# Reshaping a minibinder for YusI

The target is the uncharacterized *Bacillus subtilis* protein YusI: MSLTFYWYPKCGTCRKAKKWLEEHGKEINEIHIAEQPPSKEELKALYEKSGLDLKKFFNTSGMKYRELNLKEKLYHMSEDEQLELLASDGMLIKRPLTTDGEKVTVGFKEDQFEENWA

The starting design is a 66-residue minibinder: NPIDDIEDLIQDIEELFFEMRFLVKEFRQAGGNNRRARRRFRRNMIMYIETIIDKLQDILKIVRNL

Co-folded model of the target and the binder:
């Protein structure tokens, strides 16, 4: 019943998601995404379970994403290279990541949380 | 799904506006004579604005191809 919740405490979206989970009585195992990012293997598993394009796992609003010119460069990288990049710097990962081991949500949308976690 | 992509982009833009407002508050609290605060404000504000513009252009492209 415990959800794994990779988040960044200064992120407004992460705080909204955490508040939603707490108000719905969910137990969460909070992991600071920059200090303890998911491994490449964990990211691969989350990606495969998500059904999402891998680029959805990137924090496209972040300074690091922009500084590395990833909007252009990702088209030239394999999925394996993209997973390695995400694992190398937790600030590149779209947050929060929420999972129960079977499902995963990336970011926070209330309707998606209602569908998956309520 | 292009509609879901538009919604994701809108949410990203809303978050970026929130960050811009917070940046303004931080700068006001630091005072106008703080050179380091002014440089941080300028650099981050430009980055946020450029990112919003790119995301708006992405939305426009999606809409035009509907």

The site is rich in positive side chains. On binder helix 1, D5, D8 and D12 form salt bridges among target K56, K94 and K109. Helix 2 lies against target S61 and M63, with charge pairs to R66, E67 and K71. All structures and binding effects here come from computation rather than experiment. Each trial alters the baseline, the best design so far.

## 1. What do V24I and N44Q do?

Predicted binding is essentially unchanged, so the baseline stays. Neither valine nor isoleucine at 24, on helix 1, keeps contact with the target. On helix 2, N44 only grazes target M63, and the longer glutamine finds no lasting partner, so there is probably little to lose.

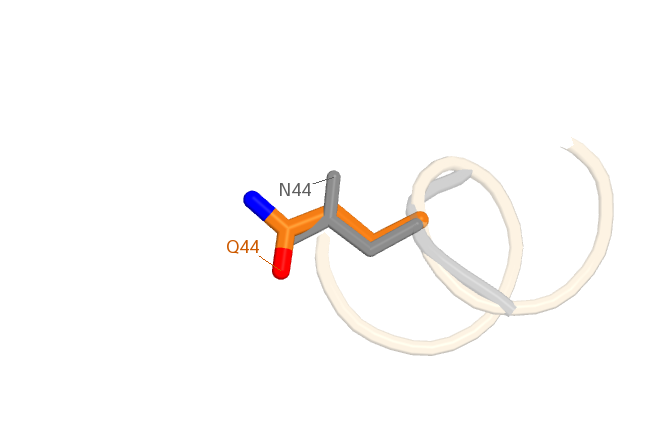
N44Q, with the old binder laid onto the new pose, the old side chain gray and the new orange; target residues, blue elsewhere, are too distant to draw. Each close-up shows one of several predicted models, with close polar atoms joined by dashes; only those that persist from model to model count as bonds in the text.

## 2. How do D4Y and R43V fare?

They leave predicted affinity about level and are not kept. Position 4, on helix 1, has no steady partner either way. On helix 2, valine removes the salt bridge from R43 to target E67, which suggests that this charge pair is dispensable.

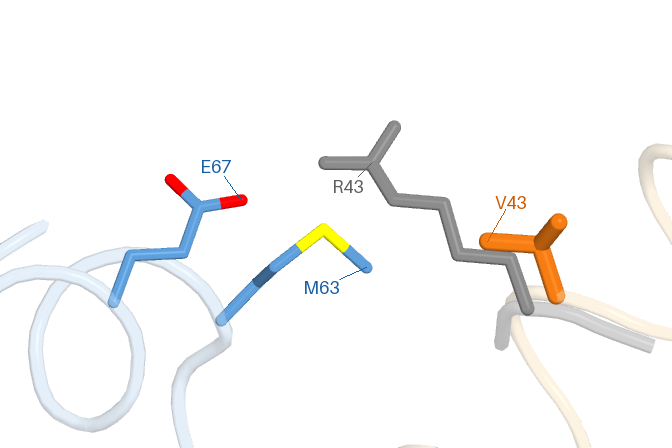
R43V beside target M63 and E67.

## 3. What follows from L16N, E50D and D54E?

Computed binding goes down, and the baseline stands. On helix 1, L16 rests against target S61, which the polar asparagine hardly reaches. Both helix 2 acids still pair with target R66, but the longer E54 also takes up K71, while binder D58 loses its bridge to that lysine. Lost packing or reshuffled charge pairs could be responsible.

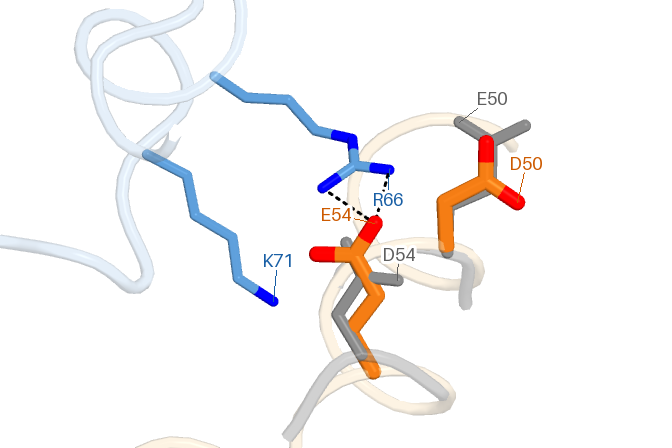
D54E and E50D with target R66 and K71.

## 4. What happens with Q11E, R43K and K55N?

Predicted binding is greatly reduced, and the set is dropped. In the baseline, Q11 on helix 1 hydrogen-bonds to the backbone of target F108, R43 pairs with target E67, and K55 on helix 2 engages target T60 and S61. The variant cannot be placed reliably on YusI, so its contacts offer no explanation.

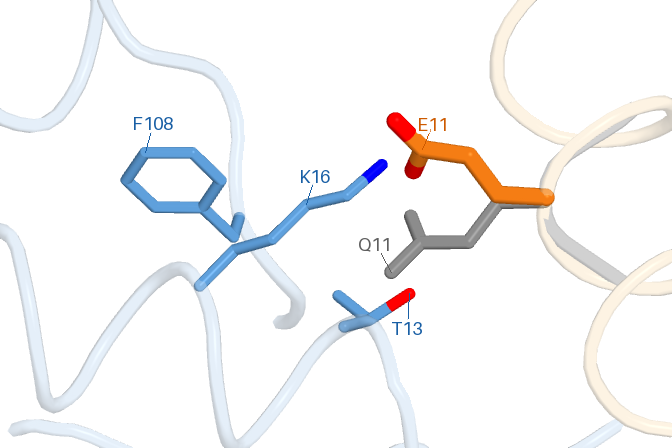
Q11E near target T13, K16 and F108, with the old binder laid onto the new pose.

## 5. What is the effect of D4E, E26D and R43Y?

Predicted affinity increases, making this the new baseline. Positions 4 and 26, on helix 1, lack steady target contacts before and after. Tyrosine at 43 replaces the salt bridge to target E67 with a hydrogen bond, and binder N44 and Y48 now settle against target M63. Closer packing around this flexible, nonpolar methionine is a plausible cause, though no substitution is tested alone.

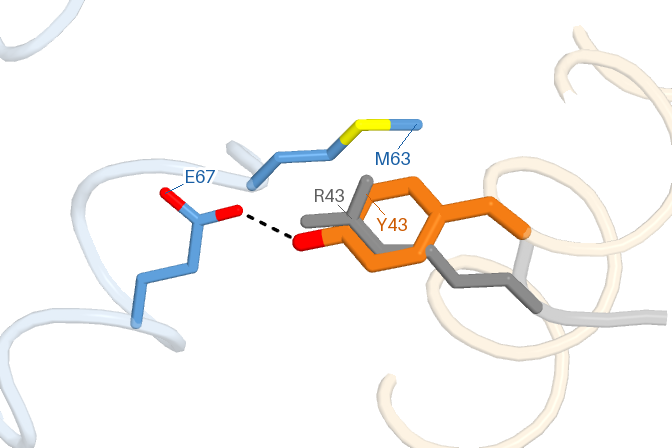
R43Y beside target M63 and E67.

## 6. Where do G32E and E50G lead?

Computed binding holds roughly steady, and neither is carried forward. Loop position 32 stays out of the interface. Glycine at 50 gives up the salt bridge to target R66 but hydrogen-bonds to it through the backbone. Binder E4 also picks up target K109 and Q112, which may offset the loss.

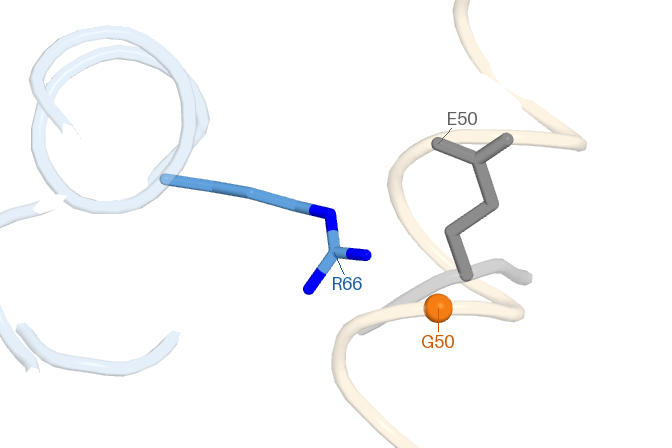
E50G with target R66.

## 7. What if Q11S accompanies E50G?

Predicted binding is again about unchanged, leaving the baseline in place. The short serine loses glutamine's contacts with target F108 and K109, while G50 meets target R66 through its backbone. Binder D12 also loses its bridge to target K94, and Y43 gains packing on target M63. The contacts of Q11 appear replaceable.

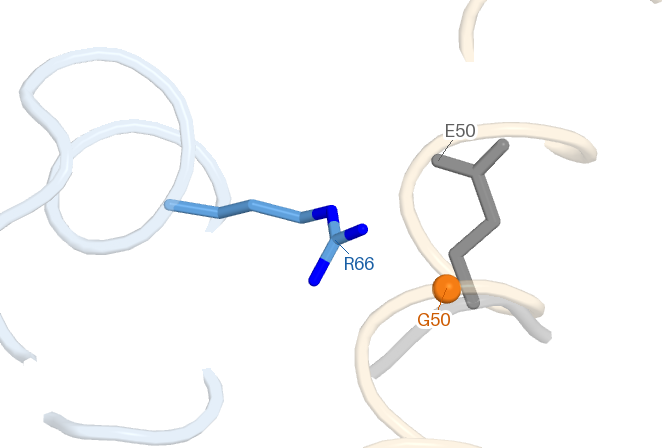
E50G next to target R66.

## 8. How do D8Q, Q11F and M47W affect the design?

Predicted affinity decreases sharply, and all three are discarded. Neutral Q8 touches target K56 but forfeits the salt bridges to K56 and K109. F11 still leans on target K109 but cannot hydrogen-bond to F108. On helix 2, W47 covers target M63 and R66, as methionine does in the baseline. Meanwhile, binder E15 leaves target T13 and takes over target K94 from binder D12. Lost charge and added bulk may together unsettle helix 1.

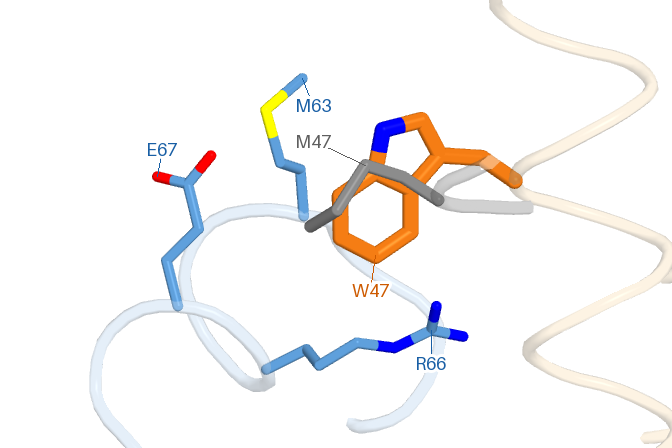
M47W among target M63, R66 and E67.

## 9. What if E19S accompanies E50G?

Predicted binding is improved, and both join the baseline. On helix 1, serine drops the hydrogen bond from E19 to the backbone of target G12. Binder E15 now makes that bond and nestles against target C11 and G12, while G50 only brushes target R66. Since E50G brings no gain in trials 6 and 7, E19S is the likelier contributor, perhaps by freeing this spot for E15.

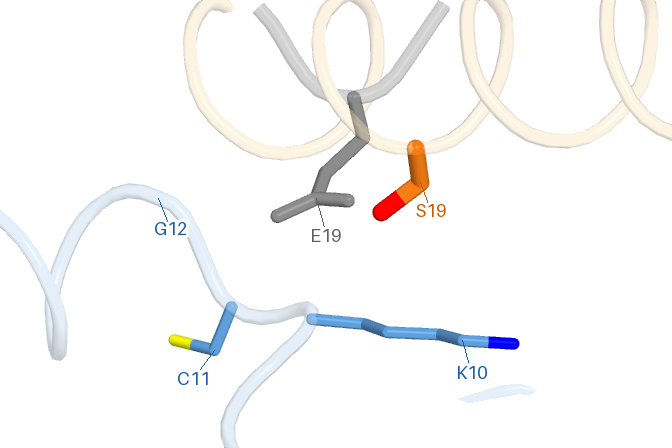
E19S near target K10, C11 and G12.

## 10. What comes of G50A, Q57E and K61R?

Computed binding hardly moves, so these helix 2 substitutions are set aside. Alanine, like glycine, only skims target R66, and position 57 has no steady partner in either form. R61 brings positive charge near target K71, a possible penalty that new packing between binder F22 and target R15 may balance.

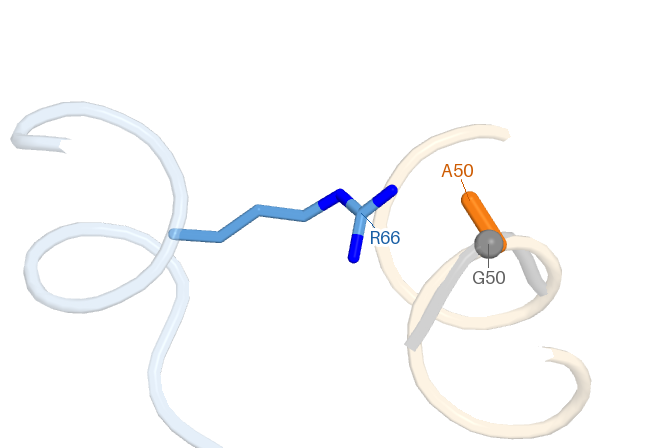
G50A with target R66.

## 11. How do F27L, N44Q and I52T fare?

Computed binding goes up, and the baseline takes all three. Positions 27 on helix 1 and 52 on helix 2 make no lasting target contact before or after. Glutamine at 44 lies against target M63, as asparagine does. The contacts do not explain this gain, and N44Q also appears in trial 1 without one.

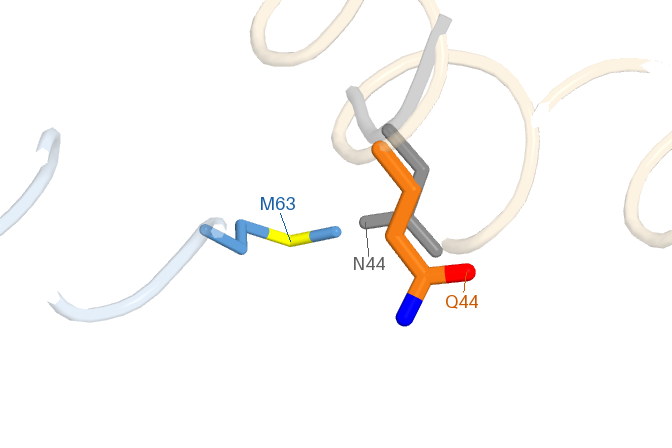
N44Q beside target M63.

## 12. What do D8E, Q11T and E14Q do?

Predicted affinity stays about the same, and none of these helix 1 substitutions is retained. The longer acid at 8 switches from target K109 to K56, apparently an even trade. T11 loses the hydrogen bond to target F108, and Q14 loses a faint contact with target K16. As with serine, a small polar residue at 11 seems tolerated.

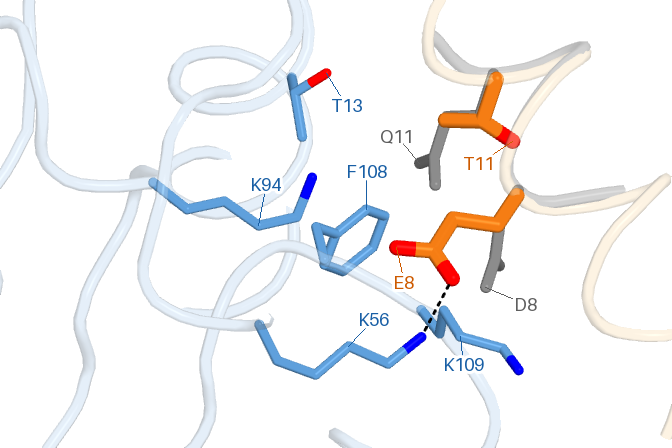
D8E and Q11T with target T13, K56, K94, F108 and K109.

## 13. What is the effect of D12Y and T51Q?

Computed binding goes down steeply, so the baseline remains. There, D12 pairs with target K94, and T51 on helix 2 fits against target S61. Tyrosine removes the charge, and both replacements are larger, so crowding is conceivable. With no trustworthy model of the new complex, however, the cause is unresolved.

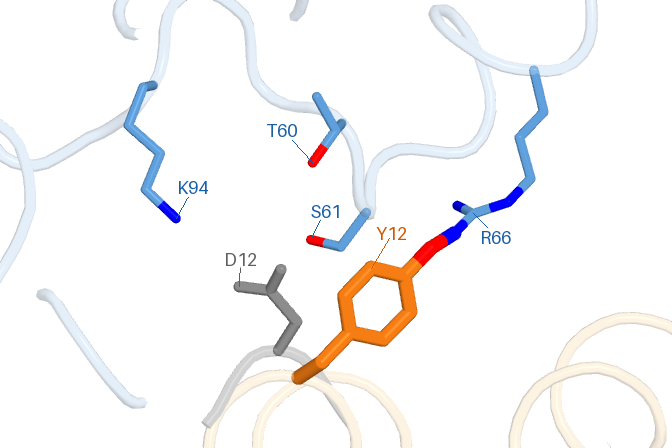
D12Y among target T60, S61, R66 and K94.

## 14. What follows from F22Q, Y43H and G50Q?

Predicted binding is reduced, and the set is rejected. On helix 1, glutamine loses the packing of F22 against target K10 and R15, and neighbouring binder F18 lets go of target C11 and R15. Histidine scarcely reaches target M63 and E67, losing tyrosine's packing and hydrogen bond. Position 50 stays marginal to target R66. Replacing either F22 or Y43 could account for the decline.

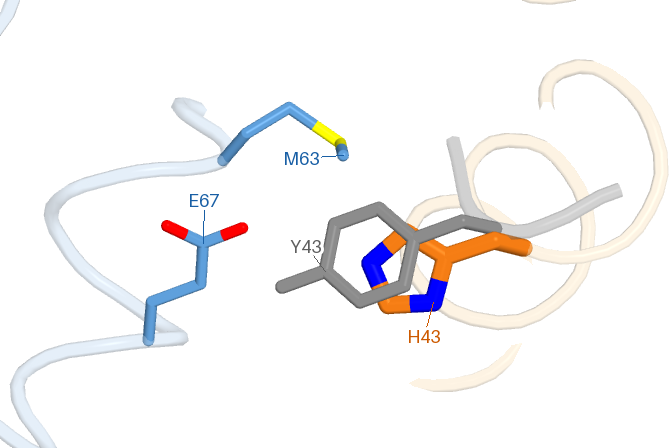
Y43H beside target M63 and E67.

## 15. What happens with Q11M, F22E and G50E?

Predicted affinity decreases, and the baseline is kept. M11 trades the hydrogen bond to target F108 for packing on K109, and E50 restores the salt bridge to target R66. E22 holds neither target K10 nor R15 despite their opposite charge, and binder F18 again loses target C11 and R15. The parallel with trial 14 suggests that this patch prefers a ring, which can lie along the hydrocarbon stems of lysine and arginine.

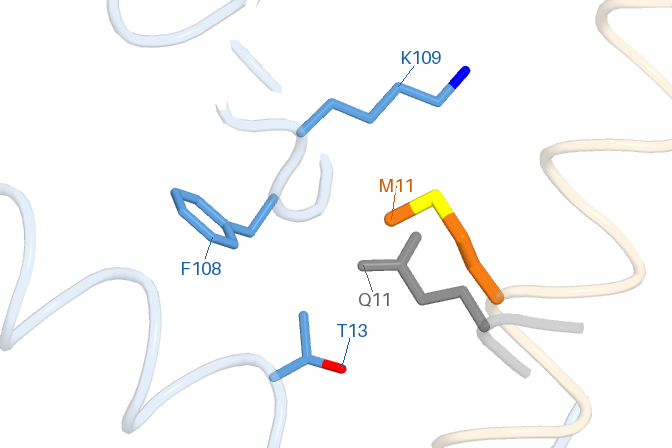
Q11M near target T13, F108 and K109.

## What YusI wants from a binder

The best design comes from trial 11: NPIEDIEDLIQDIEELFFSMRFLVKDLRQAGGNNRRARRRFRYQMIMYIGTTIDKLQDILKIVRNL

It carries D4E, E19S, E26D, F27L, R43Y, N44Q, E50G and I52T. Its predicted binding is greatly improved over the start, and its interface is modelled with confidence.

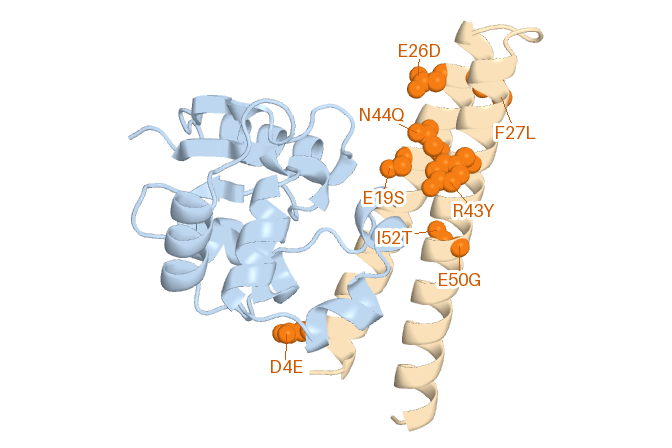
The final complex, with the target pale blue, the binder pale orange and side chains that differ from the start as orange spheres.

On helix 1, the predictions favor acids at 8 and 12 facing target lysines, and glutamate at 15 against target C11, G12 and T13, with a small residue at 19. They also favor leucine at 16 against target S61, and phenylalanines at 18 and 22 around target R15.

On helix 2, they favor surrounding target M63 with Y43, Q44, M47 and Y48. Compact T51 meets target S61, K55 hydrogen-bonds to target T60, and D54 and D58 pair with target R66 and K71. Position 50 needs no acid, and position 11 accepts glutamine or a smaller polar residue.

Because the substitutions come in groups, the cautions are inferences. The predictions disfavor sets that remove the charge at 8 or 12, add bulk at 11, 47 or 51, or give up packing at 16 or 22. Even on this positive surface, an added salt bridge does not reliably raise predicted affinity.